# Antibody Fv designs against a Hymenobacteraceae lipocalin-like domain-containing protein

Target sequence: MKNLSLLCLFAVALMAAKCGSGPNFPKEVYGKTWLYSYEEDSADVRTYRPNTFDFPASRGRTGFMIKEDGTFINYAIAPTDGLEEQPGKWTAQSKNVITVELEGAPGKLHTIEVLSGTPTVLKIKRKSSEDQ

Starting Fv, numbered sequentially along each chain: VH: DVQLQESGPSLVKPSQTLSLTCSVTGDFILDDYWSWIRKFPGNRLEYMGFVNSSGVPDYNPSLKSRISITRDTSKNQYYLDLNSVTTEDTATYYCANDHIGYWGQGTLVTVSA VL: DIVLTQSPATLSVTPGNSVSLSCRASQSVSFYLHWYQQKSHESPRLLIKYTSKSESGIPSRFSGSGSGTDFTLSINSVETEDFGMYFCQQSSSWIFTFGGGTKLEIK

Here is the predicted structure of the unmutated complex.
């Protein structure tokens, strides 16, 4: 069933692209290291800035990168304040929402809803899935 | 909406381990710092420590020899273990996230013989 | 450890009057100073984050100011629902610390 499972994942990705229901993210969202700018949060909306942003001195920052090929990289804080990469994959759920699965947490899904994205700021909602 | 809920015993005997669970809904536990805070009789608040997005904890130095904070990402839960408790550990225990300001309801734990 | 000293310990006020609560840090916390309200039998409620930024849903009568080591929470025209404990908290260091609290009570 592993070969069939790979075909299903590939077919699902192709079907999403062909149905025109893939995410409608601005181009600026892809391929950047987005770091958490928690000082700019409002309610449950999280603000991210590129890793080139002049952040204030603070604790280390979590973040992520969304790649157009379906690759997702989560950035966690290492014990030494460096970044630790946690690779994963994303699939489209709707025009503004992706589902993410990290390799280190198989079967544990969460969503990222992109509310807005510019070259310098990204605003999202990030929620865990209740049914894993 | 992020919600945090503490669970565990309300009474613990001296010298035993206090063990609490925080259940998180509406947020992904890998995405922030997740902490335990306690409030003593007399309204003093103490930040006990956290577990970070990599599952690595750090602790208030006053508790470092007795405390363990761990997580289970499959259950979206994190845990407090406080060893060798005394009556001075009687407090209301809260779980919280560090950057959004969500706190659990709190659970009173009494340490008594 | 960064010590936060709140004053006064208790404020007695008649509803409709304005008050200011002080929080002083033993060393600079930059703008990483936050204010919480806690009413009896409730969890702490974040009012003001990062010195002066109101949390969503907080009445406009609450405001924060200050920098470095000296911070103030202001409540204009106190309402009966505002009585309770107020705590400051710093997030400049790895291990956060809290002030001892100010009790706001009806005069």
């Amino acid at each position: 069933m592993k070969n069939l499972s790979l075909l299903c994942l590939f077919a699902v990705a192709l079907m999403a692209a062909k149905c025109g229901s893939g995410p409608n993210f601005p181009k600026e969202v892809y391929g950047k290291t987005w770091l958490y700018s928690y000082e700019e949060d409002s309610a449950d909306v999280r603000t991210y800035r590129p890793n080139t942003f002049d952040f204030p001195a603070s604790r280390g920052r979590t973040g992520f990168m969304i790649k157009e090929d379906g690759t997702f990289i989560n950035y966690a804080i290492a014990p030494t304040d460096g970044l630790e990469e946690q690779p994963g994959k994303w699939t489209a759920q709707s025009k503004n929402v992706i589902t993410v699965e990290l390799e280190g947490a198989p079967g544990k899904l969460h969503t990222i809803e992109v509310l807005s994205g510019t070259p310098t700021v990204l605003k999202i909602k990030r929620k865990s899935s209740e049914d894993q | 909406d992020v919600q945090l809920q503490e669970s565990g015993p309300s009474l613990v005997k001296p010298s035993q381990t206090l063990s609490l669970t925080c259940s998180v809904t509406g947020d992904f536990i890998l995405d922030d710092y997740w902490s335990w805070i306690r409030k003593f009789p007399g309204n003093r608040l103490e930040y006990m420590g956290f577990v970070n997005s990599s599952g690595v904890p750090d602790y208030n130095p006053s508790l470092k020899s007795r405390i363990s904070i761990t997580r289970d990402t499959s259950k979206n839960q994190y845990y407090l273990d406080l060893n060798s408790v005394t009556t001075e550990d009687t407090a209301t225990y809260y779980c919280a996230n560090d950057h959004i300001g969500y706190w659990g309801q709190g659970t009173l734990v009494t340490v008594s013989a | 450890d960064i010590v936060l000293t709140q004053s006064p310990a208790t404020l007695s006020v008649t509803p409709g009057n304005s008050v200011s609560l002080s929080c002083r840090a033993s060393q600079s916390v930059s703008f990483y100073l936050h204010w919480y309200q806690q009413k009896s039998h409730e969890s702490p409620r974040l009012l003001i984050k990062y010195t002066s930024k109101s949390e969503s849903g907080i009445p406009s009568r609450f405001s924060g100011s200050g920098s470095g080591t000296d911070f103030t929470l202001s409540i204009n025209s106190v309402e009966t629902e505002d009585f309770g404990m107020y705590f400051c908290q710093q997030s400049s260091s790895w291990i956060f610390t809290f002030g001892g609290g100010t009790k706001l009570e009806i005069k």

All structures and binding outcomes here were computed, not measured.

## Heavy-chain D98→N

D98→N in CDR-H3 gave a predicted loss against the starting design. The aspartate had formed a salt bridge with R59 in a target loop, whereas the similarly sized asparagine held no stable contact. The negative charge therefore seemed to matter.

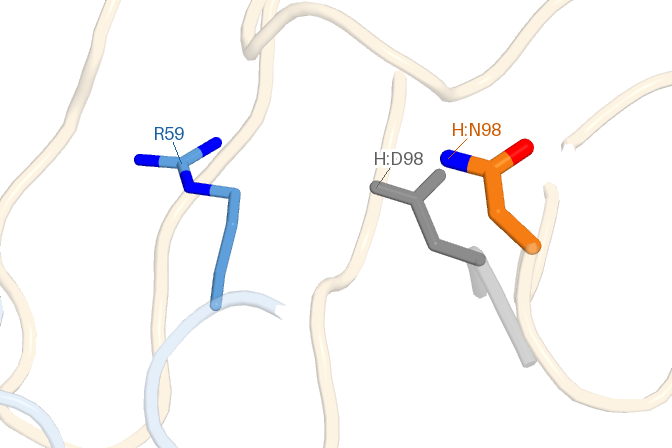
Heavy-chain D98→N beside target R59, with the old side chain gray, the new one orange and target residues blue. Here and below, any dashes link polar atoms that lie close in one sampled model; some don't hold up in repeat predictions, and the text doesn't count them.

## Heavy-chain I100→T

I100→T, also in CDR-H3, was predicted to bind better and became the working design. Isoleucine had grazed target Y36, A43 and R46; the smaller, more polar threonine grazed only Y36. Elsewhere, heavy-chain D1 no longer lay near the like-charged target D44, but the contacts did not clearly explain the gain.

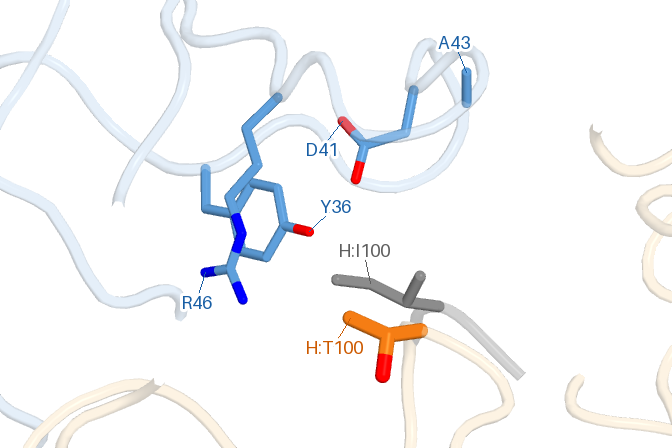
Heavy-chain I100→T with target Y36, D41, A43 and R46.

## Heavy-chain N52→T + H99→L + light-chain S56→R + S91→D

Together, these changes brought a predicted gain and were carried forward. In CDR-H2, T52 packed against target I77, which asparagine had only brushed. In CDR-H3, L99 kept histidine's contact with target Y38 and added Y36, as suits a nonpolar side chain beside aromatic rings. Light-chain D91 in CDR-L3 formed a new salt bridge with target R59, while R56 in CDR-L2 loosened serine's contact with target A43. This design alone could not apportion the credit.

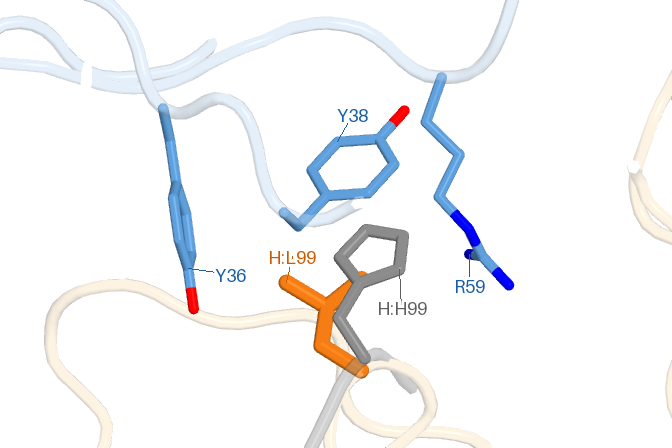
Heavy-chain H99→L with target Y36, Y38 and R59.

## Light-chain F31→M

F31→M in CDR-L1 was predicted to be harmful and was dropped. Phenylalanine had rested against target loop residues E39 and P56, but methionine retained only E39. A flat ring may span that surface better than a flexible chain.

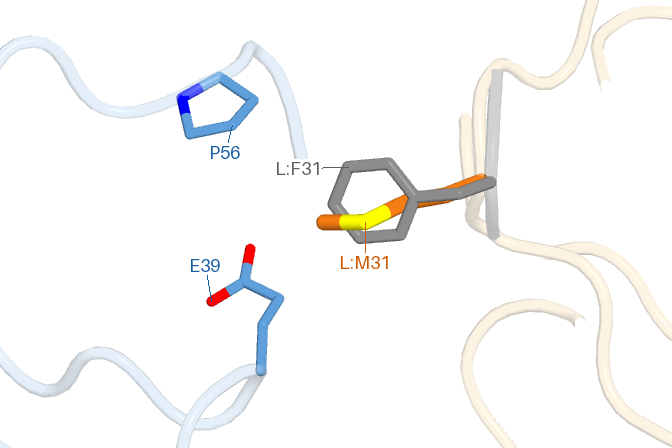
Light-chain F31→M with target E39 and P56.

## Heavy-chain F28→T + L30→T + Y33→R + S54→R

This combination produced a large predicted loss and was discarded. In CDR-H1, F28 had packed against target K108, L109, H110 and S128, L30 against H110, and Y33 against R59. S54 in CDR-H2 had hydrogen-bonded to the backbone of target I77. The variant could not be placed reliably on the target. Lost nonpolar surface and added positive charge near basic residues were both plausible causes.

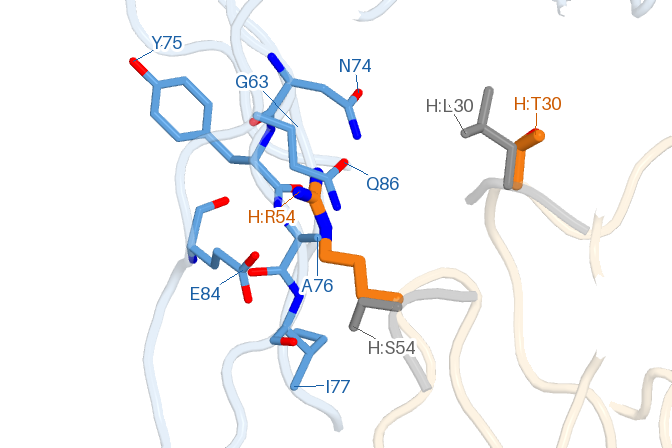
Heavy-chain S54→R and L30→T laid onto the earlier pose, with nearby target residues including N74, A76, I77 and E84.

## Light-chain F96→L

With F96→L in CDR-L3, the Fv was predicted to bind worse, so phenylalanine stayed. Both side chains packed against target R59, although the salt bridge from light-chain D91 disappeared in the variant. An aromatic face can engage arginine through a cation–π interaction, which leucine cannot, and this may have been the difference.

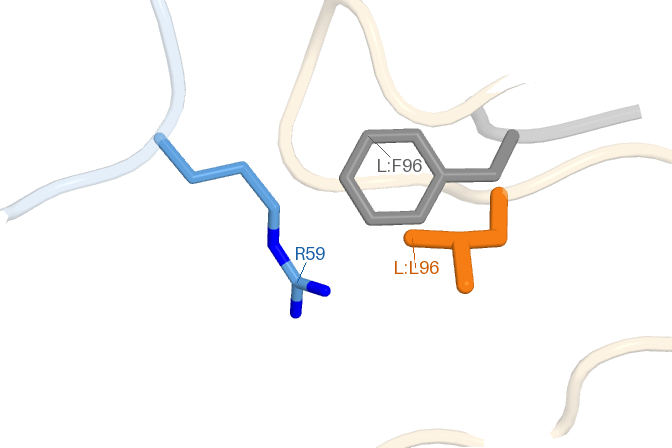
Light-chain F96→L beside target R59.

## Light-chain Y50→R

A large predicted loss followed Y50→R in CDR-L2, and the change was rejected. Tyrosine had packed against target E39; with arginine, no dependable binding arrangement emerged. Although the target loop is acidic, a complementary charge apparently could not replace the ring's packing.

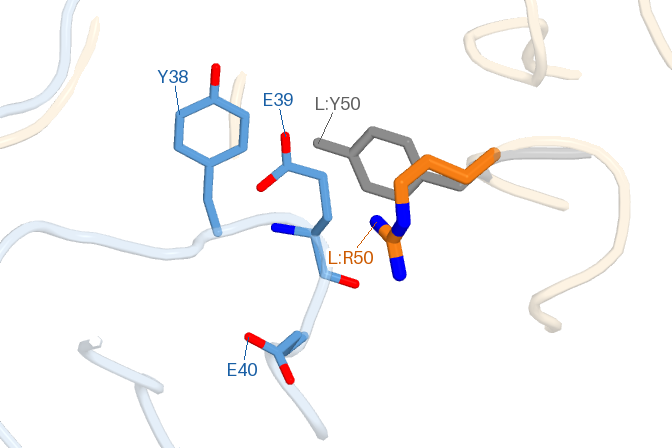
Light-chain Y50→R laid onto the earlier pose, with target Y38, E39 and E40.

## Heavy-chain F28→D + light-chain Y32→R + K53→H + R56→W

These changes were predicted to be harmful as a group, and none was kept. Heavy-chain D28 hydrogen-bonded to target H110 but gave up phenylalanine's packing against K108, L109 and S128. Light-chain R32 in CDR-L1 formed a salt bridge with target E39 but lost tyrosine's contacts with P56 and S58. In CDR-L2, H53 lacked lysine's hydrogen bonds to the target backbone at E39 and D41, while W56 packed against A43. The Fv also shifted on the target, so no single cause could be identified.

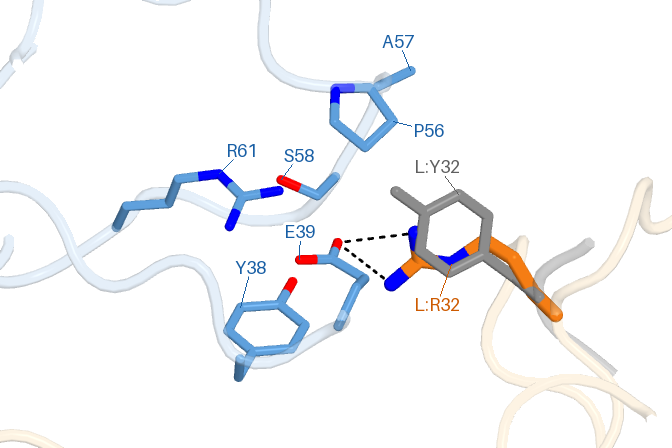
Light-chain Y32→R with nearby target residues including E39, P56 and S58.

## Light-chain F31→Y

F31→Y was predicted to bind worse than the working design and was set aside. Tyrosine only skimmed target E39 and P56, where phenylalanine had packed. Taken with the methionine result, this suggested that the site preferred a ring without an added hydroxyl.

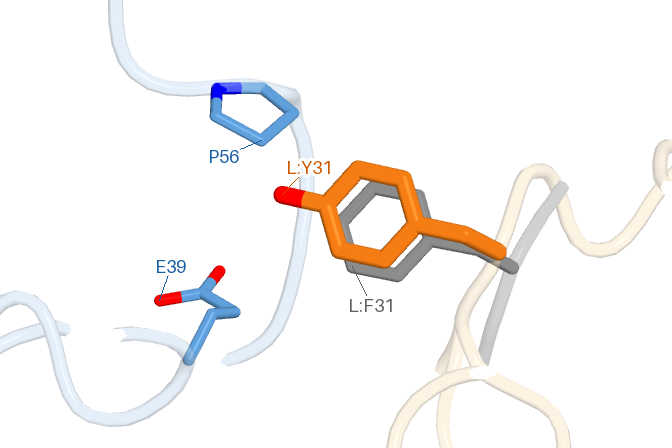
Light-chain F31→Y with target E39 and P56.

## Heavy-chain Y33→N

Y33→N in CDR-H1 caused a large predicted loss, and tyrosine was retained. It had packed against target R59 and hydrogen-bonded to the backbone of G60, whereas the shorter asparagine hardly reached R59. Light-chain F31 and Y32 also lost contact with target P56, suggesting that Y33 helped seat the whole loop.

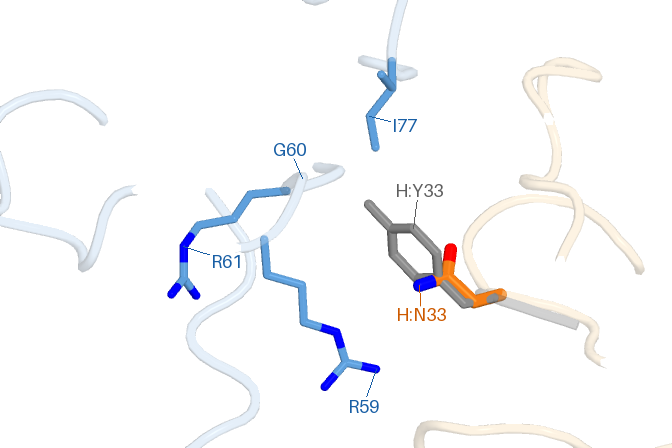
Heavy-chain Y33→N with target R59, G60, R61 and I77.

## Light-chain D91→S

The reversion D91→S was predicted to be harmless but offered no advantage, so D91 remained. Serine lost the packing and salt bridge with target R59, while heavy-chain F50 gained contact with that arginine. The bridge thus appeared dispensable, and the earlier combined gain probably owed more to the accompanying changes.

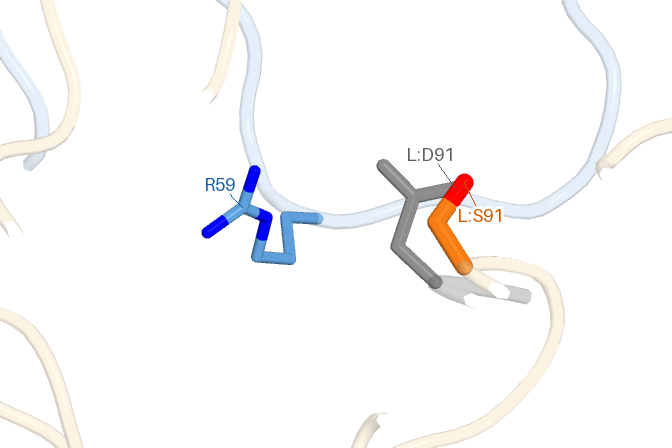
Light-chain D91→S beside target R59.

## Heavy-chain D31→F

D31→F in CDR-H1 yielded a predicted gain and entered the working design. Aspartate had formed salt bridges with target R46 and R126 and hydrogen bonds with Y48 and T62. Phenylalanine instead packed against L102, H110 and R126 on the target's strands, while heavy-chain D27 and D32 took up salt bridges with R126. The ring probably added nonpolar contact while its acidic neighbours satisfied the charge.

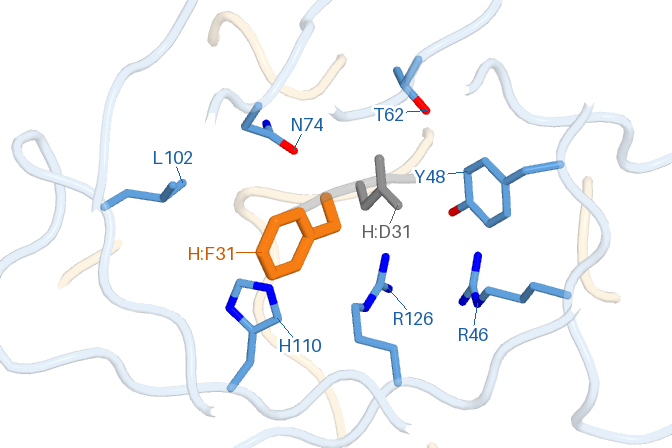
Heavy-chain D31→F with nearby target residues including R46, L102, H110 and R126.

## Heavy-chain G26→F

G26→F in CDR-H1 was predicted to bind far worse and was not adopted. Glycine had lightly touched target S128, E130 and D131, and phenylalanine found no lasting partner. The Fv shifted, separating heavy-chain D27 from target R126 and heavy-chain F28 from K108 and L109. The loop may have needed glycine's small size or backbone freedom.

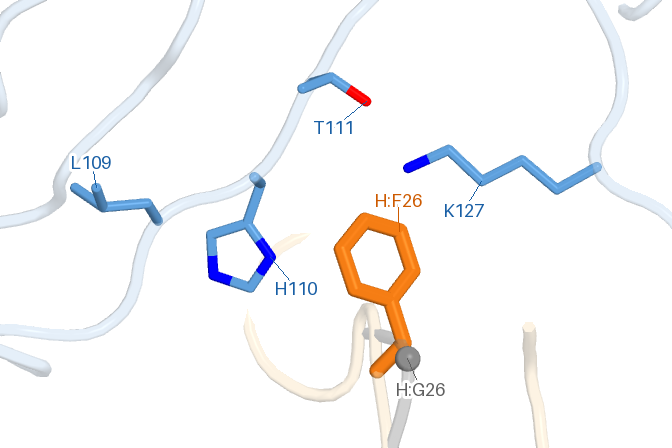
Heavy-chain G26→F, with the old binder laid onto the new pose, near target L109, H110, T111 and K127.

## Light-chain Y50→F

Y50→F left predicted binding about the same, and the working design kept tyrosine. Either residue packed against target Y38 and E39. Alongside the arginine result, this indicated that the ring mattered and its hydroxyl did not.

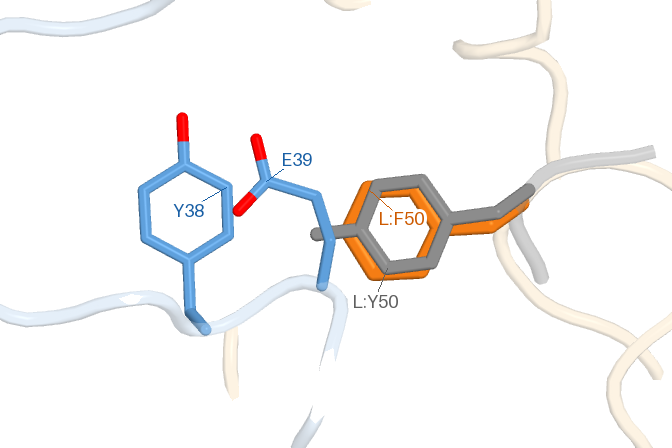
Light-chain Y50→F with target Y38 and E39.

## Final design and target preferences

The best design carried heavy-chain D31→F + N52→T + H99→L + I100→T and light-chain S56→R + S91→D. It was predicted to bind far better than the starting Fv, with a confidently modelled interface.

Final sequence: VH: DVQLQESGPSLVKPSQTLSLTCSVTGDFILFDYWSWIRKFPGNRLEYMGFVTSSGVPDYNPSLKSRISITRDTSKNQYYLDLNSVTTEDTATYYCANDLTGYWGQGTLVTVSA VL: DIVLTQSPATLSVTPGNSVSLSCRASQSVSFYLHWYQQKSHESPRLLIKYTSKSERGIPSRFSGSGSGTDFTLSINSVETEDFGMYFCQQDSSWIFTFGGGTKLEIK

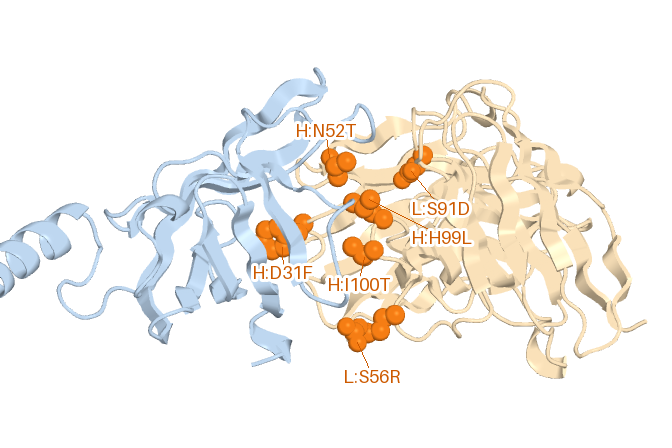
The final complex, with the target pale blue, the binder pale orange and side chains that differ from the start as orange spheres.

The predictions favored surrounding target R59 with aromatic rings at heavy-chain 33 and light-chain 96 and an acid at heavy-chain 98; a further acid at light-chain 91 was optional. Near target Y38, E39 and P56, they favored phenylalanine at light-chain 31 and either tyrosine or phenylalanine at light-chain 50.

On the target's strands, they favored phenylalanine at heavy-chain 31 against L102, H110 and R126, with heavy-chain D27 and D32 pairing with R46 and R126. The smaller threonine was preferred to isoleucine at heavy-chain 100. Heavy-chain F28, T52 and L99 and light-chain Y32 and K53 also made contacts in the best design, but were never tested alone.

The predictions argued against bulk at heavy-chain 26, neutralizing heavy-chain D98, and exchanging well-packed rings for smaller or charged side chains, even beside an opposite charge on the target.